Interviewer: The target is the probable chemoreceptor glutamine deamidase CheD, from bacteria.

Target sequence: MNRIVIGVADLKISSNIEDMLITYALGSCIAVAVYDPVVKVGGLLHFMLPDSKLDLNKAKAAPAMFADTGIPLLFKSCYRLGAKKRRMIVKVAGGASSTDNSNYFRVGQKNITALRKIFWKNNVLIDGEDTGGGHNRTVSLDIFSGKVVVKNSSGVWKEL

Starting minibinder: SEEEESKRLARRLLRLLKRRGMSDENLRKLRKKFRGRRARRRLLRLLRSQGSLDKAADIMMEIAEDVDPDEDDDDEYDISDEDDEDDVDDDD

Structure prediction before any mutation:
């Protein structure tokens, strides 16, 4: 099993059944895991901010940083490997509010709202969700099975 | 029919949002948006996924401030694939 780490403001796609995609330390950030079980293509995105209009130059350089640029990139990248939108299983986690005391008050909730608007506009259903609250999360996607696991800061594991 | 069901659900949702205190401006924006068949189909999908009108209303209260009634559904948030692009062109 190959562990592929996705950093903050980044995404990775895989069609290798030996891969496990994993991202750590989700506070107010969101992990979006997508998977086509027919072709066994999956992707994991770790976005930080809801809206590319907050910094258009960063959106061009690092589109995975924002929900509105990162989510389309995640799906389109999976399509290039043969995934189909109608088969995509979508699971999301993150968006904690208690760890985010920056000048961008309630970034966690704003990330959740942006996520919901984007999926609503695109007729995408969320198949599993662990969002909000006050705990940091780790999220993994196993490419062989499509299994998405969330570990909270207390060490409890949950499959989505 | 699905179109008649979607129109009926949109009216019910708008009444529920009004009772929950959504502003008249946001209700007008959503009413204008729901004249479109595509937006009504999204509403049906949302209701089917959430299992209740009340849960759908919670989501709509959350996102209503970002609704632009004049905005084209093919904005920069596009995650369509080739199958969706065919469906999008037939809307109206």
């Amino acid at each position: 099993m190959n562990r592929i780490v996705i950093g903050v403001a980044d995404l990775k796609i895989s069609s290798n059944i030996e891969d496990m995609l994993i991202t750590y330390a989700l506070g107010s950030c969101i992990a979006v895991a997508v998977y086509d079980p027919v072709v066994k293509v999956g992707g994991l995105l770790h976005f930080m901010l809801p809206d590319s209009k907050l910094d258009l130059n960063k959106a061009k350089a690092a589109p995975a940083m924002f929900a509105d640029t990162g989510i389309p990139l995640l799906f389109k990248s999976c399509y290039r490997l043969g995934a189909k939108k109608r088969r995509m299983i979508v699971k999301v986690a993150g968006g904690a509010s208690s760890t985010d005391n920056s000048n961008y008050f309630r970034v966690g909730q704003k990330n959740i709202t942006a996520l919901r608007k984007i999926f609503w506009k695109n007729n995408v259903l969320i198949d599993g969700e662990d969002t909000g609250g006050g705990h940091n999360r780790t999220v993994s996607l196993d490419i062989f099975s499509g299994k998405v696991v969330v570990k909270n800061s207390s060490g409890v594991w949950k499959e989505l | 029919s699905e179109e008649e069901e979607s129109k009926r659900l949109a009216r019910r949702l708008l009444r529920l949002l009004k009772r929950r205190g959504m502003s008249d401006e946001n209700l007008r924006k959503l009413r204008k948006k729901f004249r479109g068949r595509r937006a009504r189909r999204r509403l049906l999908r949302l209701l089917r996924s959430q299992g209740s009108l009340d849960k759908a209303a919670d989501i709509m209260m959350e996102i209503a401030e970002d609704v632009d009634p004049d905005e084209d559904d093919d904005d920069e948030y596009d995650i369509s694939d080739e199958d969706d692009e065919d469906d999008v062109d037939d809307d109206d």

Designer: All structures and changes in binding discussed here are computed predictions, and none is a measurement.

Interviewer: Classify the effect of the binder changes Glu62→Gln, Ile63→Asp and Ser80→Glu on affinity: enhancing, neutral or detrimental?

Designer: Detrimental, by prediction. In the starting design, Glu62 in helix 4 forms a salt bridge with the target's Arg116, while Ile63 rests against target Arg116, Lys117 and Trp120. Ser80, in a loop, only grazes the target. The variant cannot be placed reliably, so its contacts are unknown. Losing both a charge pair and a hydrophobic contact could explain the decline.

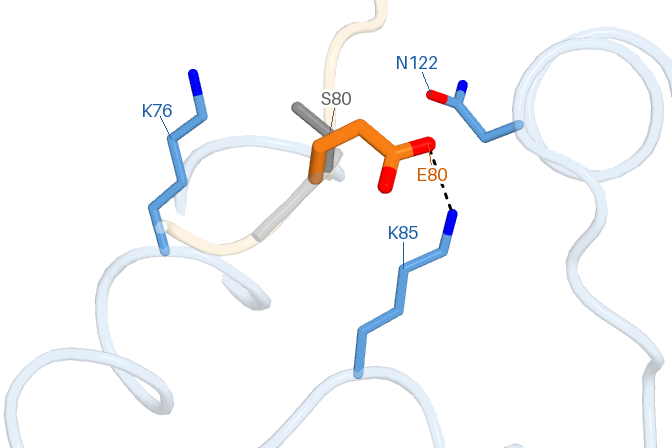
Ser80→Glu near target Lys76, Lys85 and Asn122, with the old side chain gray, the new one orange and target residues blue. Only one of the repeated predictions is pictured each time, with dashes for its possible hydrogen bonds; the text follows the consensus of the predictions, so the two can differ.

Interviewer: How does Ser49→His with Gln50→Glu look for binding?

Designer: Promising: predicted binding improves. Both sit in helix 3. Ser49 lies against the target's Leu125, and histidine keeps that contact while hydrogen bonding to target Asp127 and the backbone of Ile126. Position 50 has no lasting contact either way, so histidine's longer reach is the likelier cause. Elsewhere, binder Phe34 meets target Trp120. This variant becomes the incumbent, the design to beat.

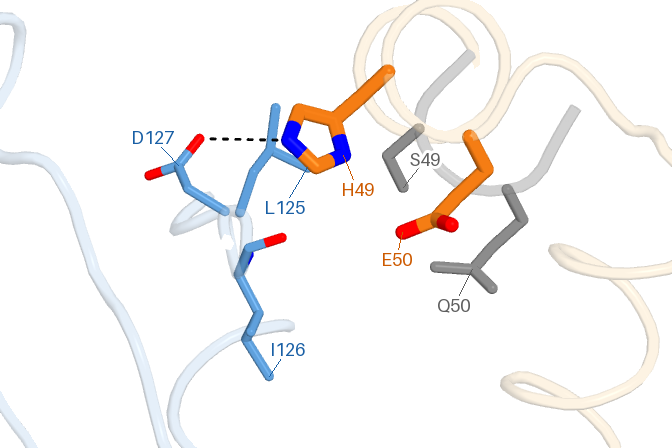
Ser49→His and Gln50→Glu with target Leu125, Ile126 and Asp127.

Interviewer: Where does the Asp83→Glu variant stand relative to the incumbent?

Designer: About level in predicted binding. Either acid at this loop position forms a salt bridge with the target's Arg86, so the extra methylene seems to add nothing. Asp83 stays.

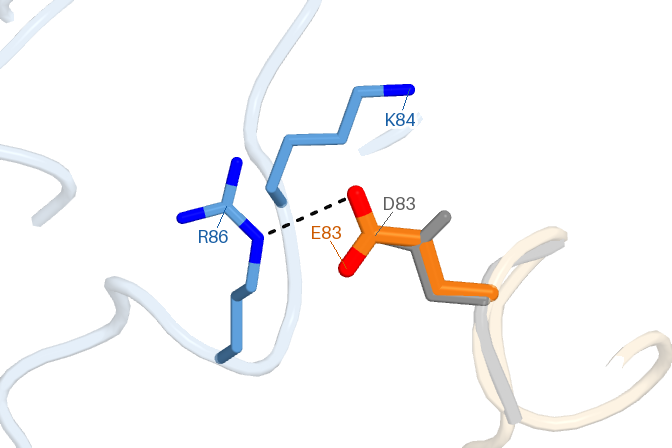
Asp83→Glu with target Lys84 and Arg86.

Interviewer: Indicate whether Arg45→Ser with Asp78→Gln raises, lowers or preserves binding.

Designer: The pair is predicted to lower it. Arg45, in helix 3, hydrogen bonds to the target's Asn123 and lies against Leu125, while Asp78 in the loop pairs with target Lys76. No dependable binding arrangement emerges for the variant. Serine is probably too short to replace arginine, and glutamine lacks the charge for a salt bridge, so either could be responsible.

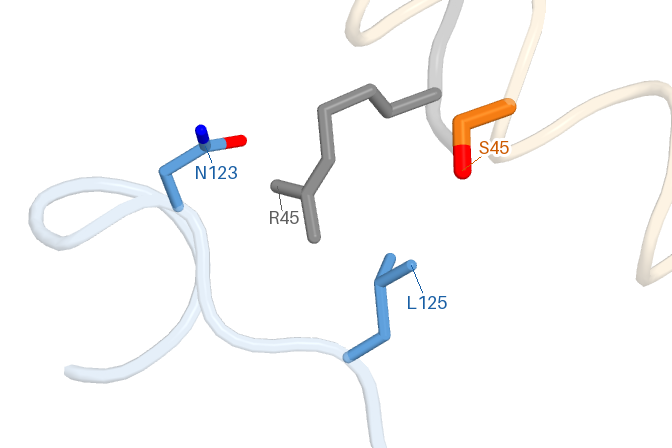
Arg45→Ser with target Asn123 and Leu125, the variant overlaid on the earlier design's pose.

Interviewer: Tighter or looser binding after Met60→Leu, Ile63→Glu and Asp81→Gly?

Designer: Much looser, the prediction says. Met60 and Ile63, in helix 4, both touch the target's Trp120, and Asp81 in the loop sits against target Tyr79 and Lys85. The variant's placement is uncertain. A charged group would suit the tryptophan's ring poorly, and glycine removes a side chain while loosening the loop, but I cannot separate these effects.

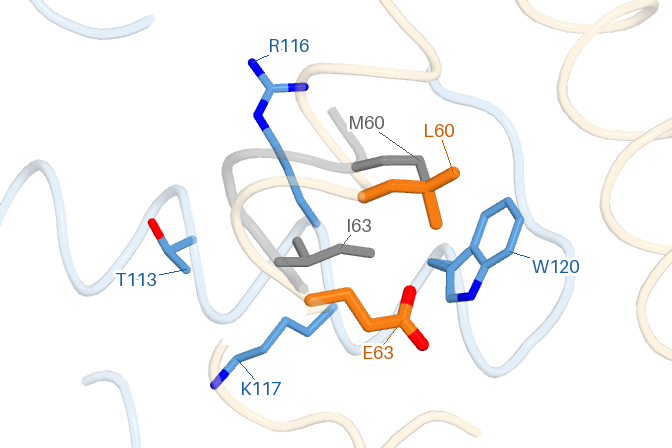
Ile63→Glu and Met60→Leu with target Thr113, Arg116, Lys117 and Trp120, overlaid on the earlier design's pose.

Interviewer: Tell me whether the variant with Arg42→Met and Glu76→Asp gains or loses affinity.

Designer: Neither; computed affinity is about the same. Arg42, in helix 3, touches the target's Trp120 and Asn123 and hydrogen bonds to the Lys121 backbone. Methionine gives up that bond but also reaches target Val124 and Leu125. Binder Leu30 and Lys33 gain contact with the tryptophan, while Arg45 and His49 lose contacts, so the exchanges may cancel. Loop position 76 goes from marginal contact to nothing steady. The incumbent stays.

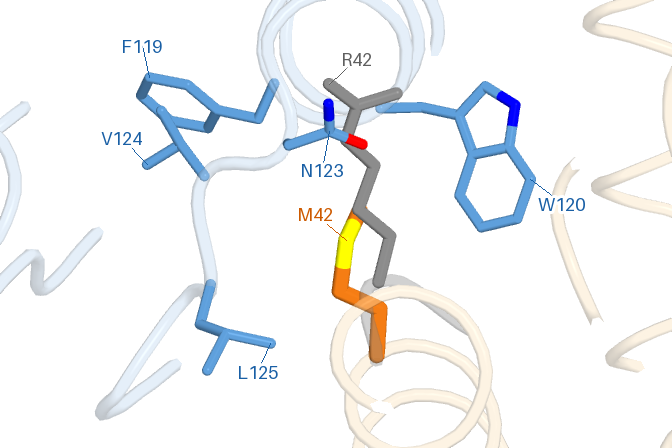
Arg42→Met with target Phe119, Trp120, Asn123, Val124 and Leu125, the old binder overlaid on the new pose.

Interviewer: Is Ile63→Trp with Ser80→Phe enhancing, neutral or detrimental?

Designer: Detrimental in the model, which finds no convincing placement. Ile63 already fits against the target's Arg116, Lys117 and Trp120, and a bulky ring might crowd them. Phenylalanine could likewise disturb the loop where Ser80 merely brushes the target. Aspartate, glutamate and tryptophan at 63 all appear in losing variants, suggesting that both size and hydrophobicity matter, though each comes with other changes.

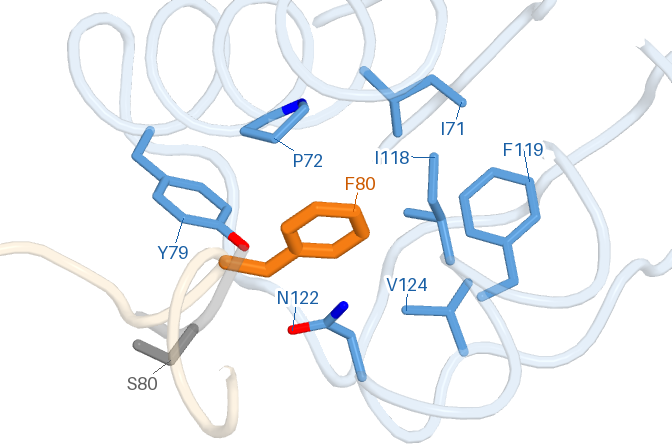
Ser80→Phe with target Ile71, Pro72, Tyr79, Ile118, Phe119, Asn122 and Val124.

Interviewer: How do Met60→Phe, Glu62→Met and Asp66→Leu look together?

Designer: Very promising: predicted binding improves greatly. All three are in helix 4. Phe60 keeps methionine's contact with the target's Trp120, now ring against ring. Met62 stays against target Thr113 but gives up glutamate's hydrogen bonds and its salt bridge to Arg116, a residue that binder Ile59 now touches. Leu66 lies against target Lys117, as aspartate did, and adds a hydrogen bond through its own backbone.

Arginine and lysine have long hydrocarbon stems, so I infer that covering them with nonpolar side chains pays better here than offering acids. The credit belongs to the group, and all three carry forward.

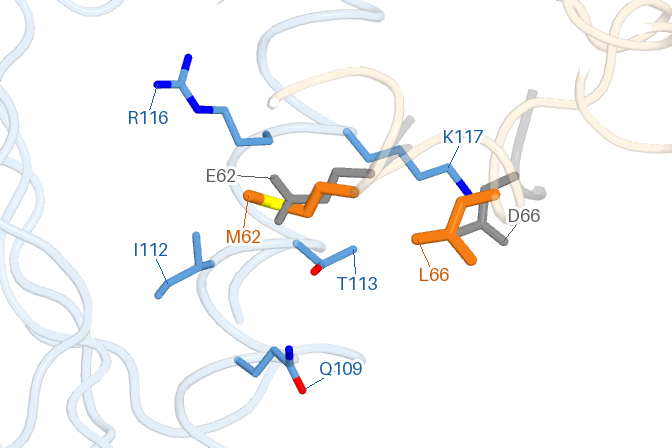
Glu62→Met and Asp66→Leu with target Gln109, Ile112, Thr113, Arg116 and Lys117.

Interviewer: Where does Ile79→Glu stand against that incumbent?

Designer: Far behind in predicted binding. Ile79, in the loop, nestles among the target's Ile71, Pro72, Phe75 and Val124, and its backbone hydrogen bonds to target Tyr79 and Asn122. Glutamate holds none of these contacts, and neighboring binder Tyr77 loses some too. This single change points to a hydrophobic anchor, in a pocket where shedding water from a charged group would be costly.

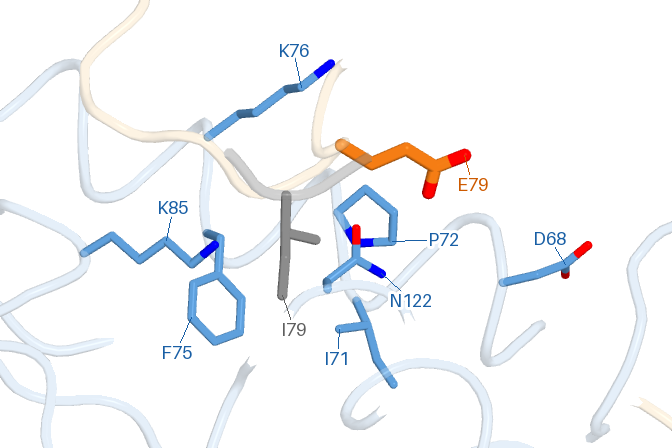
Ile79→Glu with target Asp68, Ile71, Pro72, Phe75, Lys76, Lys85 and Asn122.

Interviewer: Does Val67→Leu with Tyr77→Phe raise, lower or preserve binding?

Designer: It raises predicted binding. Val67, just past helix 4, has no stable contact, whereas the longer leucine reaches the target's Trp120 and Lys121. In the loop, Tyr77 touches target Asp68, Ile118 and Lys121; phenylalanine, lacking the hydroxyl, shifts to Asp68, Thr69 and Pro72. Binder Glu76 also moves away from the like charge of Asp68. Extra cover for the tryptophan is a plausible cause, though not isolated. This is the new incumbent.

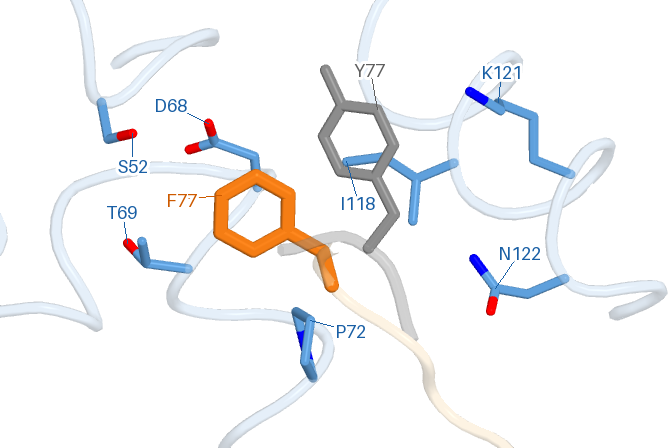
Tyr77→Phe with target Ser52, Asp68, Thr69, Pro72, Ile118, Lys121 and Asn122.

Interviewer: Tighter or looser after Arg42→Trp and Arg45→His?

Designer: Far looser, as modelled. Trp42 adds contacts with the target's Phe119 and Leu125, and its backbone bonding partner becomes Val124 instead of Lys121. His45 trades arginine's hydrogen bonds to target Asn123 for one to the Ile126 backbone. Meanwhile binder Leu46 loses target Trp120 and Leu125, and His49 loses Leu125. The rings seem to displace helix 3, and new contacts from binder Leu30 and Lys33 apparently cannot compensate.

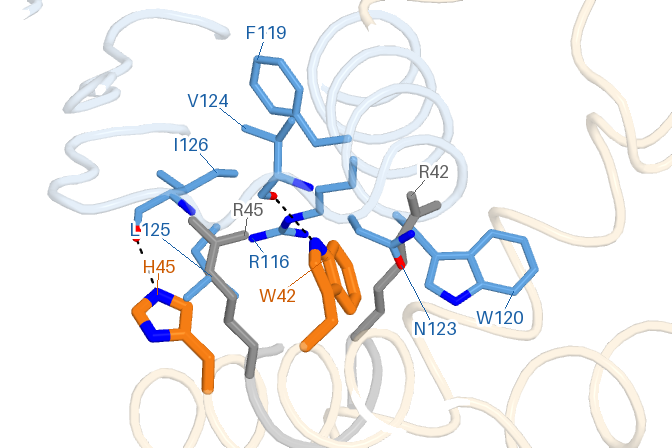
Arg42→Trp and Arg45→His with target Arg116, Phe119, Trp120 and Asn123 through Ile126, the old binder overlaid on the new pose.

Interviewer: Does the variant with Phe77→Asp and Ile79→Phe gain or lose affinity?

Designer: Neither; predicted affinity hardly moves. Phe79 occupies isoleucine's pocket and also reaches the target's Ile118 and Phe119. Asp77 abandons phenylalanine's contacts for a salt bridge with target Lys85, while binder Asp81 loses its packing against that lysine and Asp84 its salt bridge. The pocket appears to accept a larger hydrophobic group, but the pair brings no net benefit and is not kept.

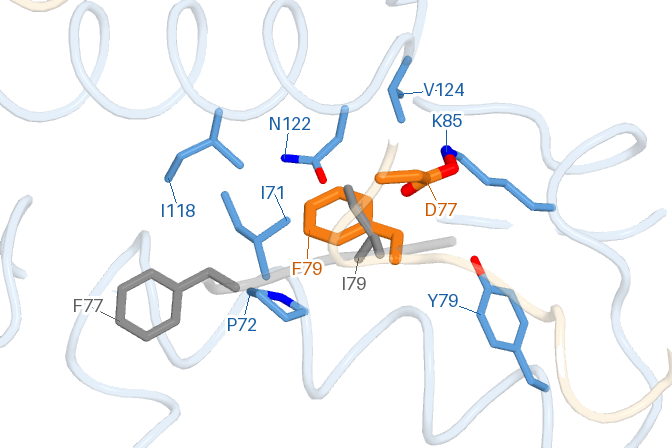
Ile79→Phe and Phe77→Asp with target Ile71, Pro72, Tyr79, Lys85, Ile118, Asn122 and Val124.

Interviewer: How would you classify Met22→Leu?

Designer: Neutral, by prediction. Neither side chain at this loop position makes sustained contact with the target, and the two are similar in size and character. Met22 remains.

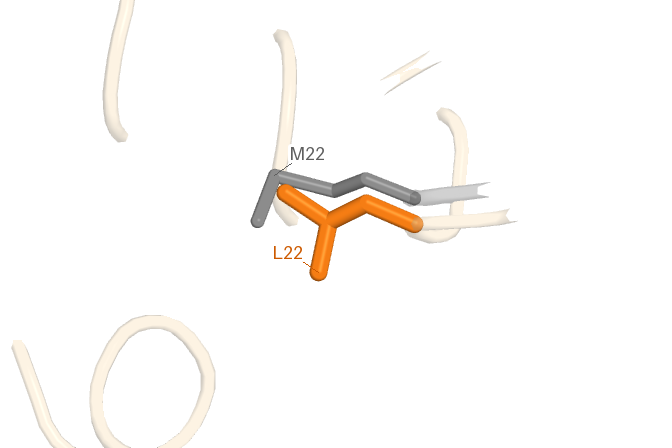
Met22→Leu, with no target residue near enough to draw.

Interviewer: How does Phe60→Leu look for binding?

Designer: Poor; predicted binding deteriorates. Phe60 rests against the target's Trp120, and leucine fails to hold that contact. Methionine does make it, so reach may matter as well as aromaticity. As a lone change, this shows that position 60 contributes in the model.

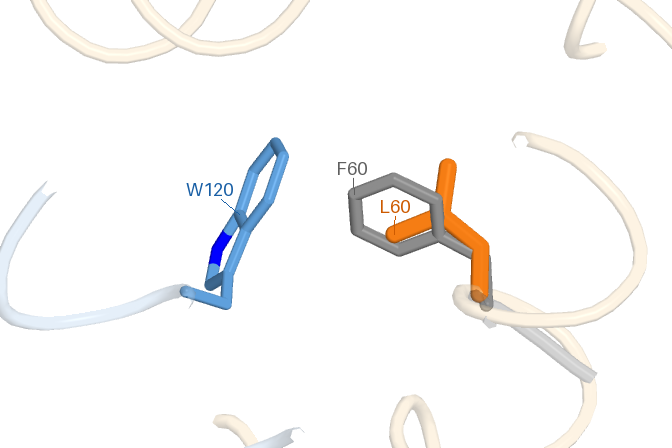
Phe60→Leu with target Trp120.

Interviewer: Where does the variant with Phe60→Tyr, Asp81→Tyr and Glu85→Trp stand?

Designer: Far behind the incumbent, by prediction. Tyr60 still touches the target's Trp120 and adds a hydrogen bond to it, but binder Phe34 and Leu46 lose their contacts with that ring, even as Lys33 gains one. In the loop, Tyr81 loses aspartate's hold on target Tyr79 and Lys85, and position 85 of the binder has no steady contact before or after. Disturbed packing around the tryptophan and a weakened loop could both contribute.

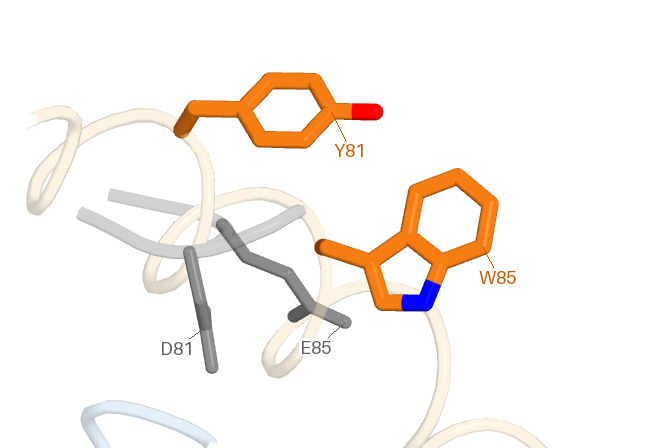
Asp81→Tyr and Glu85→Trp, the old binder overlaid on the new pose, with no target residue near enough to draw.

Interviewer: Does Lys33→Ile raise, lower or preserve binding?

Designer: It raises predicted binding, although neither side chain at this helix 2 position steadily touches the target. Binder Leu43 gains contact with target Trp120, while Arg42 and Ser80 each lose a hydrogen bond. Isoleucine may settle the binder's helices differently, but the contacts do not clearly explain the gain. The change is kept.

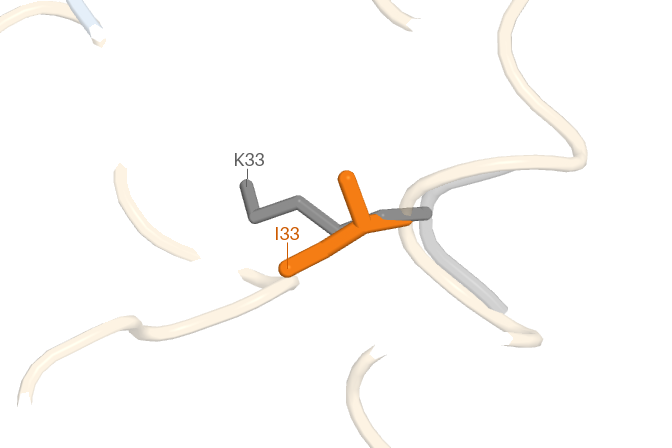
Lys33→Ile, with no target residue near enough to draw.

Interviewer: Which design is best overall?

Designer: That one, with a confidently modelled interface and far better predicted binding than the start. It carries Lys33→Ile, Ser49→His, Gln50→Glu, Met60→Phe, Glu62→Met, Asp66→Leu, Val67→Leu and Tyr77→Phe.

Final sequence: SEEEESKRLARRLLRLLKRRGMSDENLRKLRKIFRGRRARRRLLRLLRHEGSLDKAADIFMMIAELLDPDEDDDDEFDISDEDDEDDVDDDD

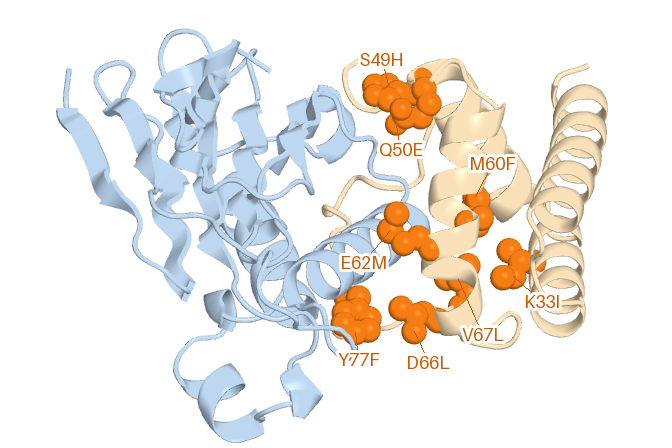
The whole final complex, with the target pale blue, the binder pale orange and side chains that differ from the start as orange spheres.

Interviewer: What does this target want from a binder?

Designer: The predictions favor hydrophobic cover at two sites. The target's Trp120 is surrounded by binder Phe34, Arg42, Leu43, Leu46, Phe60, Ile63 and Leu67, with phenylalanine preferred to leucine at 60. The pocket around target Ile71, Pro72 and Phe75 wants a nonpolar anchor at binder position 79, isoleucine or possibly phenylalanine.

Beside the tryptophan, the favored design lays nonpolar Met62 and Leu66 along the target's Arg116 and Lys117. It keeps polar side chains at the edges: Arg45 for target Asn123, His49 by Leu125 and Ile126, and loop aspartates near Lys84 and Lys85.

The clearest things to avoid are an acid at binder position 79 and leucine at 60. With less certainty, because the changes come in groups, the predictions also disfavor acids or tryptophan at 63, rings at 42 and 45 together, and replacing Arg45 or Asp81.